# Mutations at the interface between an antibody Fv and a fluoroquinolones export ATP-binding protein

The target was the fluoroquinolones export ATP-binding protein from Bacillota.

Target sequence: MLEHAGIIIEEPGYIRSLSGYRNLEYLYRITHKKDPAAIHSIMLKVGLDPQSRKKVCHYSLGMRQRLAIAQATMENQAILILDEPMNGLDKDGVAEMRKFFLEQKGMGKLILLASHNKDDIELLCDEVYEMDHGMLQKVTGD

Starting Fv, with each chain numbered sequentially: VH: QVQLQESGPGLVKPSQTLSLTCSFSGFSFTGPKYAVGWIRQPSGKGLEWLAYINGDGITAYNPSLKSRLTISKDTSKNQVSLKITSVTAADTAVYFCARIFQRRFDYWGQGTLVTVSS VL: DIQMTQSTSSLSASVGDRVTITCRASQRLGYNLAWYQQKPGKAVKLLIYYVILHHSGVPSRFSGSGSGTDYTLTISSLQQEDFATYFCQQLKRLPLTFGQGTKLEIK

In silico complex, binder last:
Amino acid sequence: MLEHAGIIIEEPGYIRSLSGYRNLEYLYRITHKKDPAAIHSIMLKVGLDPQSRKKVCHYSLGMRQRLAIAQATMENQAILILDEPMNGLDKDGVAEMRKFFLEQKGMGKLILLASHNKDDIELLCDEVYEMDHGMLQKVTGD
Amino acid sequence: QVQLQESGPGLVKPSQTLSLTCSFSGFSFTGPKYAVGWIRQPSGKGLEWLAYINGDGITAYNPSLKSRLTISKDTSKNQVSLKITSVTAADTAVYFCARIFQRRFDYWGQGTLVTVSS
Amino acid sequence: DIQMTQSTSSLSASVGDRVTITCRASQRLGYNLAWYQQKPGKAVKLLIYYVILHHSGVPSRFSGSGSGTDYTLTISSLQQEDFATYFCQQLKRLPLTFGQGTKLEIK
Repeated sequence: MLEHAGIIIEEPGYIRSLSGYRNLEYLYRITHKKDPAAIHSIMLKVGLDPQSRKKVCHYSLGMRQRLAIAQATMENQAILILDEPMNGLDKDGVAEMRKFFLEQKGMGKLILLASHNKDDIELLCDEVYEMDHGMLQKVTGD
Repeated sequence: QVQLQESGPGLVKPSQTLSLTCSFSGFSFTGPKYAVGWIRQPSGKGLEWLAYINGDGITAYNPSLKSRLTISKDTSKNQVSLKITSVTAADTAVYFCARIFQRRFDYWGQGTLVTVSS
Repeated sequence: DIQMTQSTSSLSASVGDRVTITCRASQRLGYNLAWYQQKPGKAVKLLIYYVILHHSGVPSRFSGSGSGTDYTLTISSLQQEDFATYFCQQLKRLPLTFGQGTKLEIK
């Protein structure tokens, strides 16, 4: 069992009346000392404004997806488990997130990606598996 | 801080075995994270990948030369070695070693010239 | 085997020019492509990996782009120290293969 792993992107229980920054800071502080620079940096990398006072309850689907990705990566986790991470993003957002995931990959992180988008799978994945009725099969031929 | 340096004989006669050593520092060569590879460049020509070995001893070879190549490591000395048997003039080249990390050769040695001549 | 082709063997340009070097693969690479700089008597330097990412210390005037089988390295404002030979390399499948190189000469 991997003890330092298991980052899952999910629709989290954010405090809807707080900004993205404050939500990330709150979650980060559960296990870490205050680090405004870390939160600031990750928000910029996922394309969110860390100085925005906009409440999460007013976030678009794309903004919430970016916040979830920031949450999943802000603790510099060695393993990332990502479920449909491009949902809610426009073309520019997809390109930005592809670059972000390439950066994580280039740092040596293990990334498990669940996606129905064949372009993302072809471009980002080194090995591809297909889940069908609970059975996992390696897909050959990229 | 990552540094690699090649050493070799300079001159080798045809039919002999060419032995090269890559000495490196600045990273841990244990486990599968890093590999060290060999690349050669004949005069005025492009780069040709020869082989690599990772810290666990897993190897890969260019199939066009595989029968003549042996790559090995000595982790205690931070060294990786390459042998090429039965050399000919076609094996005259500058030989480089380089570290492999996450789908890139991120650090290279300066290269060492090996000439195969009578 | 994946063949890498750099159709231009030599380019001439002046300091300040925008220069584009191209590379074509015989198969789709996704992001599994890197660019290197080689100067005589010096170690080869990695510039770009994963098509678009900068190696540590690489000036921002270097950028990579491309998809499918067609890839480019761009130098936005050529500097005196940039004359060198540039190689692309695929790292998708063994054997690892390089383009034949493009020599950039400054007028």

All structures were modelled, and all binding outcomes were predicted from those models rather than measured.

## The CDR loops around target Gly106 and Glu122

The first step combined heavy-chain Asn54Asp/Gln102Tyr with light-chain Gly30Arg/Lys92Arg. Asn54 had no lasting contact, Gln102 lay against target Gly106 and Gly108, Gly30 grazed target Leu123, and Lys92 paired with target Asp142. The variant was a better predicted binder and became the current lead. Tyr102 rested on target Met107 and Gly108, Arg30 formed a salt bridge with target Glu122, and Arg92 kept the lysine's partner, although heavy-chain Arg103 lost its bridge to target Asp126. Aromatic packing or charge pairing may have helped, but neither was isolated.

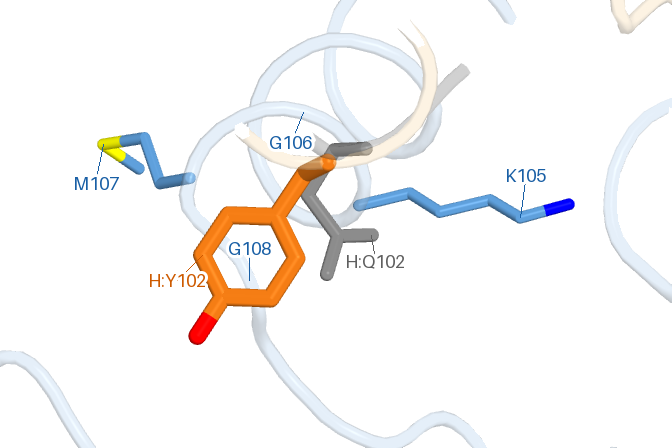
Heavy-chain Gln102Tyr, with the old side chain in gray, the new in orange, and target Lys105, Gly106, Met107 and Gly108 in blue. Throughout, dashed lines are the polar contacts of just the one model drawn; the text goes by what most predictions agree on, which may be fewer bonds.

Light-chain Arg30Asn/Tyr31Leu/Tyr49His/Tyr50Ser replaced that bridging Arg30 and three tyrosines. Tyr31 touched target Glu122 and Leu123, framework Tyr49 brushed target Gly106, and Tyr50 covered target Leu102, Lys105 and Gly106. This design was predicted to bind far worse. No reliable complex emerged, perhaps because charge and aromatic surface were removed together.

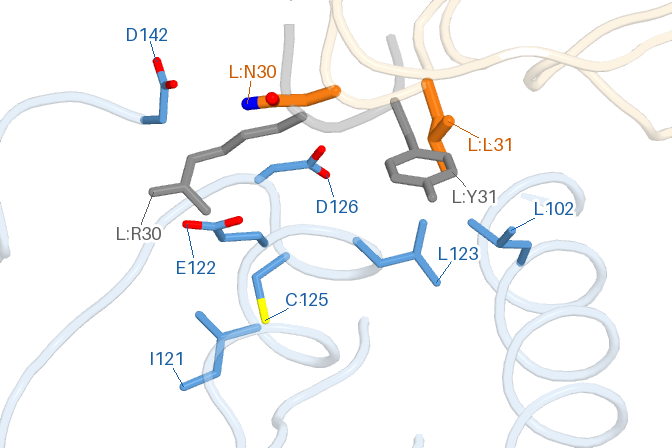
Light-chain Arg30Asn/Tyr31Leu near target Glu122, Leu123 and Asp126.

In CDR-L2, light-chain Ile52Leu altered a residue lying against target Lys99 and Leu102. Predicted binding was essentially unchanged, and isoleucine was retained. Leucine touched only target Leu102, where its similar size and hydrophobicity apparently sufficed.

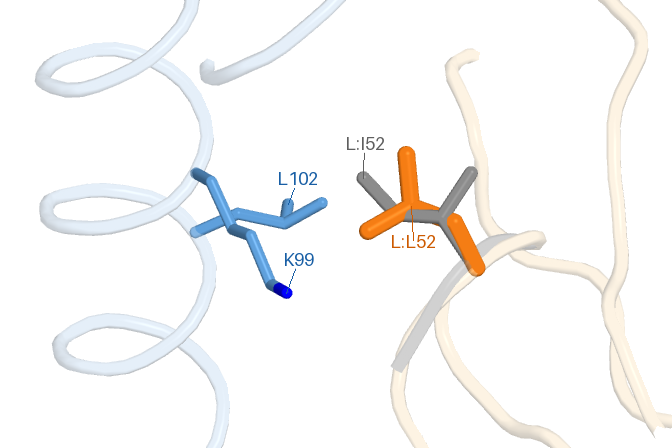
Light-chain Ile52Leu beside target Lys99 and Leu102.

Light-chain Tyr31Gln exchanged the CDR-L1 ring on target Glu122 and Leu123 for a flexible amide. Predicted to bind better, this variant became the current lead. Gln31 still touched target Leu123, and light-chain Arg30 gained hydrogen bonds to the backbone of target Ile121 and Cys125, while light-chain Arg28 lost a salt bridge to target Asp142. The slimmer neighbour may have let Arg30 settle against the end of the target helix.

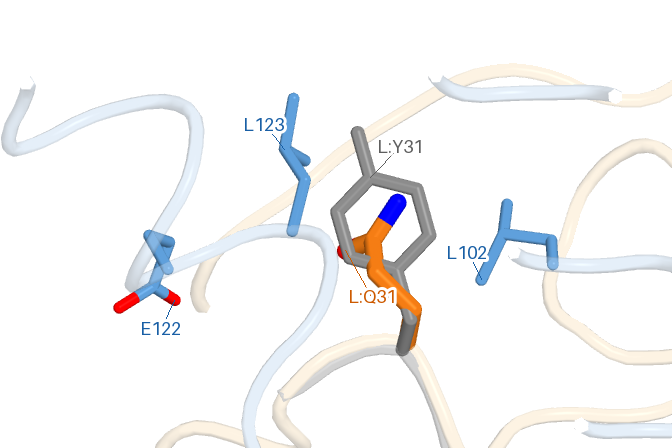
Light-chain Tyr31Gln with target Leu102, Glu122 and Leu123.

## CDR-H3 and the light-chain loops

The next step joined heavy-chain Phe101Pro/Tyr102Lys to light-chain Arg30Gln/Asn32Ser. Phe101 skimmed target Gly106, Tyr102 covered target Met107 and Gly108, and Asn32 hydrogen-bonded to target Asp126. Besides its backbone bonds, Arg30 paired with target Glu122 and Asp142 and leaned on target Asp126. The result was a far poorer predicted binder. It could not be placed with confidence, and either lost polar bonds or a proline-constrained CDR-H3 could have contributed.

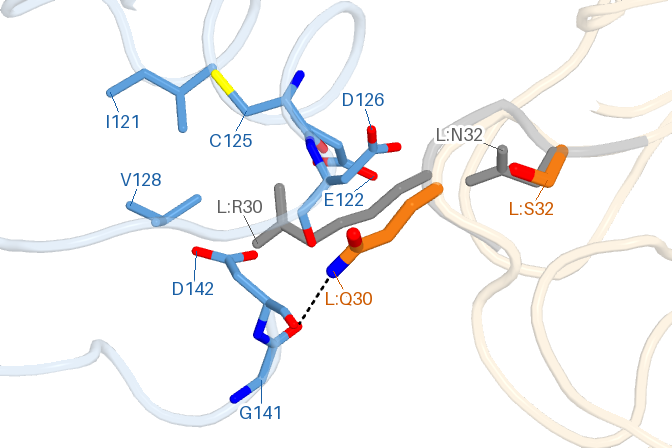
Light-chain Arg30Gln/Asn32Ser near target Glu122, Cys125 and Asp126.

Heavy-chain Phe101Asn/Arg104Thr with light-chain Arg30Tyr/Asn32Tyr revisited three of those positions and also replaced Arg104, which hydrogen-bonded to the backbone of target Gly106. This combination was predicted to bind much worse, and its placement was uncertain. Tyrosines plausibly suited the acidic patch poorly, being bulky and uncharged, but the heavy-chain mutations may also have mattered.

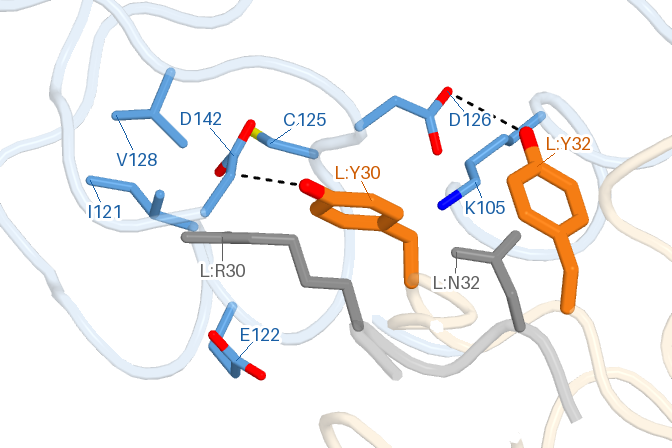
Light-chain Arg30Tyr/Asn32Tyr near target Lys105, Glu122 and Asp126.

Heavy-chain Tyr102His, over target Met107 and Gly108, was then paired with light-chain Leu53His, whose leucine lay along target Lys99, Leu102 and Glu103. The pair gave a far poorer predicted binder with no dependable binding geometry. Both mutations put a more polar side chain at a packing site, a possible cost even with light-chain Arg30 intact.

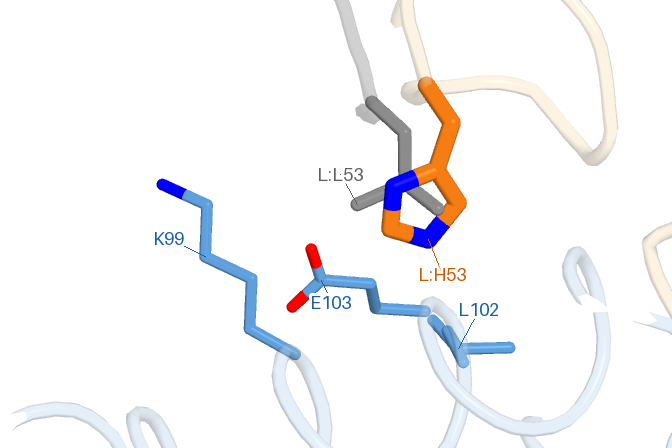
Light-chain Leu53His beside target Lys99, Leu102 and Glu103.

Heavy-chain Tyr102Leu came with light-chain Arg30Gly/Gln31Phe/Arg92Lys. Alongside the Tyr102 packing and the Arg30 network, this step involved Gln31 on target Leu123 and Arg92 on target Asp142. The variant was predicted to bind far worse than the current lead. Its complex was too uncertain to interpret, although glycine could not have supplied the side-chain bonds of Arg30.

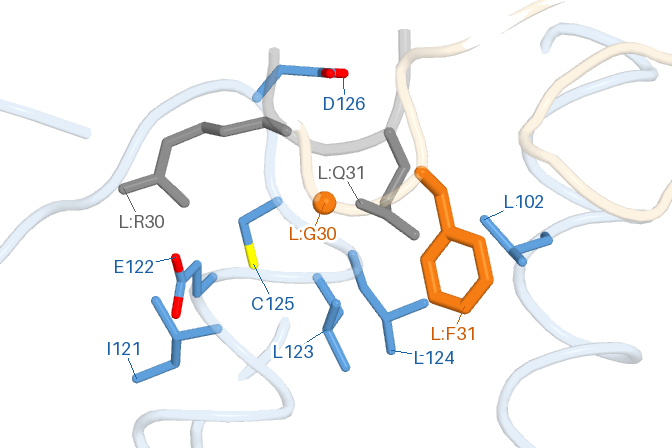
Light-chain Arg30Gly/Gln31Phe near target Leu102, Glu122, Leu123 and Asp126.

## CDR-L1 and CDR-L2 on the target helices

Light-chain Arg30Asn changed only the arginine that reached target Ile121, Glu122, Cys125, Asp126 and Asp142. It produced a much poorer predicted binder. Asn30 made merely glancing contact with target Glu122, Cys125 and Asp126. Polarity alone seemed insufficient at a site where arginine offered length, positive charge and donors for backbone carbonyls.

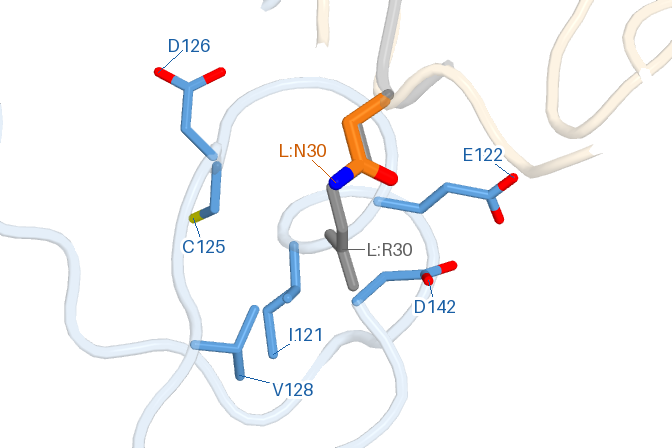
Light-chain Arg30Asn with target Ile121, Glu122, Cys125 and Asp126.

Light-chain Ile52Phe put a ring where isoleucine met target Lys99 and Leu102. The design was predicted to bind worse. Phe52 touched the same residues, so the contacts did not explain the decline. Since leucine had been tolerated, this helical surface may favor a smaller aliphatic group.

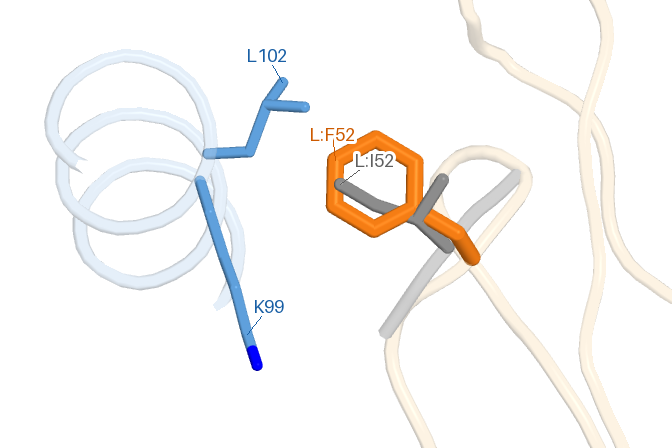
Light-chain Ile52Phe beside target Lys99 and Leu102.

Heavy-chain Asp56Leu/Tyr102Gly accompanied light-chain Arg30Gly/Gln31Tyr. Asp56 had no stable partner, whereas Tyr102 met target Met107 and Gly108, Arg30 engaged the acidic patch, and Gln31 touched target Leu123. The variant was a far poorer predicted binder, and it shifted on the target. Tyr31 spread over target Leu102, Leu123 and Leu124, but the glycines made little or no contact and light-chain Asn32 lost its bond to target Asp126. New interactions, including a salt bridge from heavy-chain Arg103 to that aspartate, apparently did not compensate.

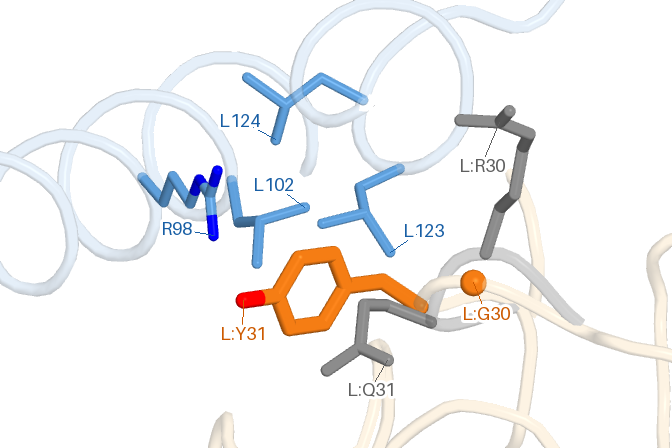
Light-chain Arg30Gly/Gln31Tyr near target Arg98, Leu102, Leu123 and Leu124, with the old binder laid onto the new pose.

## CDR-H2 and CDR-L3 at the periphery

Heavy-chain Gly55Ser and light-chain Leu94Pro altered residues without persistent target contacts. Together they gave a better predicted binder, which became the current lead. Neither new residue engaged the target steadily, although heavy-chain Tyr102 now also lay against target Gly106. Both mutations restrict backbone freedom and might have steadied the loops, but direct contacts offered no explanation.

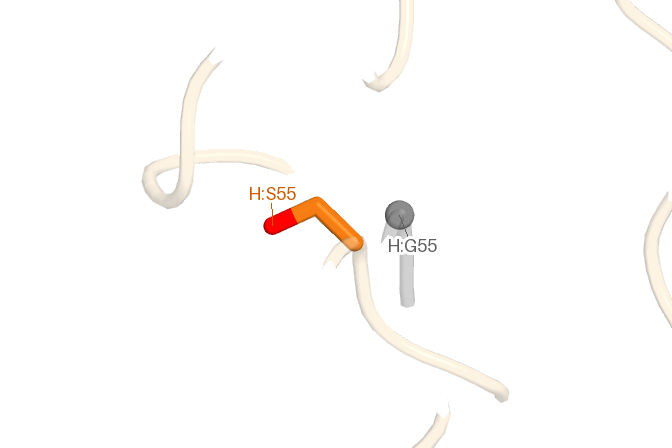
Heavy-chain Gly55Ser, with no target residue close enough to be drawn.

## The light chain at target Lys105 and Asp126

Light-chain Tyr50Trp enlarged the ring covering target Leu102, Lys105 and Gly106. The mutant was predicted to bind far worse. Trp50 retained only target Lys105, and heavy-chain Tyr102 lost contact with target Gly106. The indole probably fitted poorly where both chains met the end of this helix.

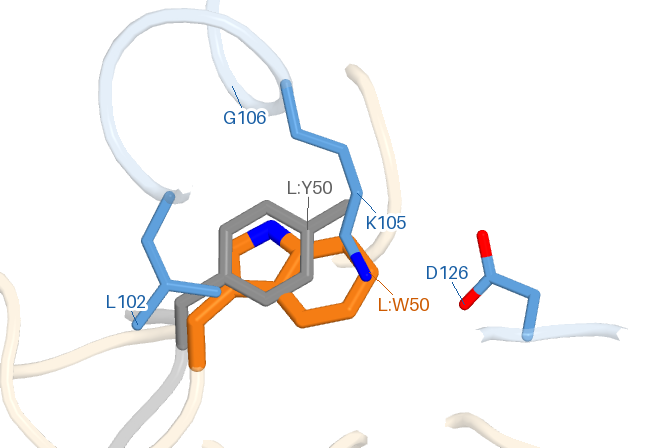
Light-chain Tyr50Trp with target Leu102, Lys105, Gly106 and Asp126.

Light-chain Arg30Gly/Gln31Phe replaced the arginine bonded to target Ile121, Glu122 and Cys125 and the glutamine on target Leu123. A much poorer predicted binder resulted. Phe31 reached target Leu102 and Leu123, Gly30 made only faint contact, and target Asp126 exchanged light-chain Asn32 for heavy-chain Arg103. The added hydrophobic packing seemed unable to replace the polar network.

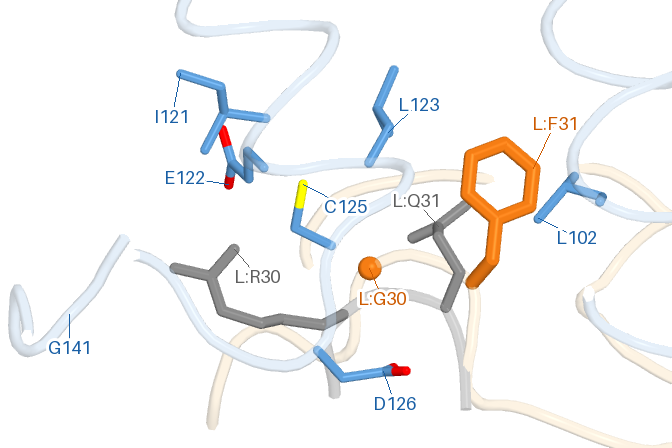
Light-chain Arg30Gly/Gln31Phe beside target Leu102, Glu122, Leu123 and Asp126.

Light-chain Arg30Gly removed the same arginine from the acidic patch while leaving Gln31 in place. This design was predicted to bind far worse. Gly30 had no lasting contact, light-chain Asn32 lost target Asp126, and heavy-chain Tyr102 lost target Gly106, although light-chain Gln31 gained target Leu102. The arginine thus appeared to support other contacts as well as making its own.

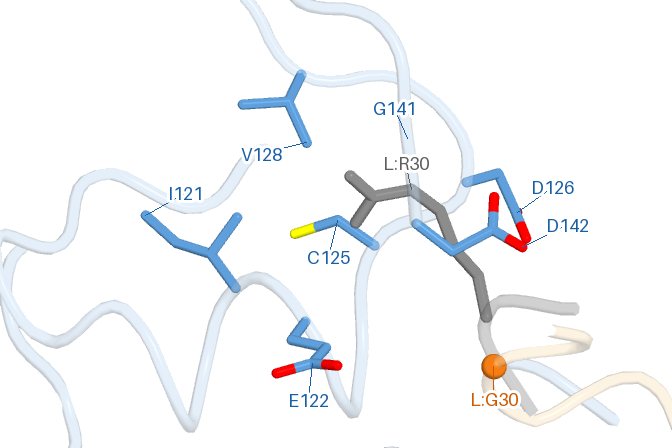
Light-chain Arg30Gly with target Ile121, Glu122, Cys125 and Asp126.

## The interface as a whole

The best design carried heavy-chain Asn54Asp/Gly55Ser/Gln102Tyr and light-chain Gly30Arg/Tyr31Gln/Lys92Arg/Leu94Pro. It was a far better predicted binder than the starting Fv, and its interface was modelled with confidence.

Final sequence: VH: QVQLQESGPGLVKPSQTLSLTCSFSGFSFTGPKYAVGWIRQPSGKGLEWLAYIDSDGITAYNPSLKSRLTISKDTSKNQVSLKITSVTAADTAVYFCARIFYRRFDYWGQGTLVTVSS VL: DIQMTQSTSSLSASVGDRVTITCRASQRLRQNLAWYQQKPGKAVKLLIYYVILHHSGVPSRFSGSGSGTDYTLTISSLQQEDFATYFCQQLRRPPLTFGQGTKLEIK

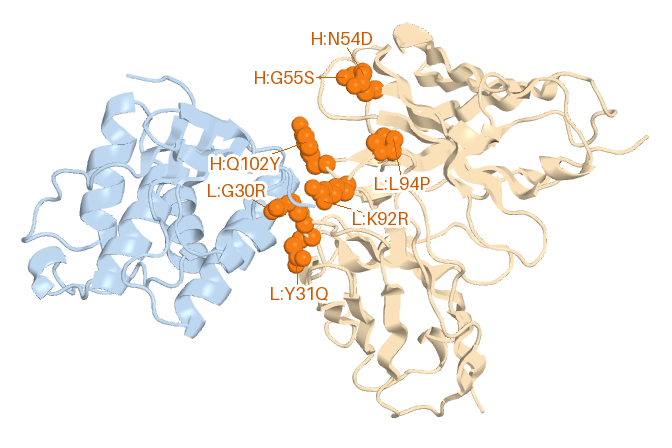
The final complex, with the target in pale blue, the binder in pale orange, and side chains that differ from the start as orange spheres.

The predictions most clearly favored arginine at light-chain position 30, pairing with target Glu122 and bonding to the backbone of target Ile121 and Cys125. Around it, light-chain Gln31 was preferred to tyrosine, while light-chain Arg28 and Asn32 served target Glu122 and Asp126, respectively. Along the helix bearing target Leu102, the models favored light-chain Tyr50 and an aliphatic residue at light-chain position 52. Light-chain Leu53, heavy-chain Tyr102 across target Gly106 to Gly108, and the backbone bond from heavy-chain Arg104 completed the interface, although none was varied alone. The predictions argued against short, neutral residues at light-chain position 30, tryptophan at 50 and phenylalanine at 52, and against placing histidines together at light-chain 53 and heavy-chain 102.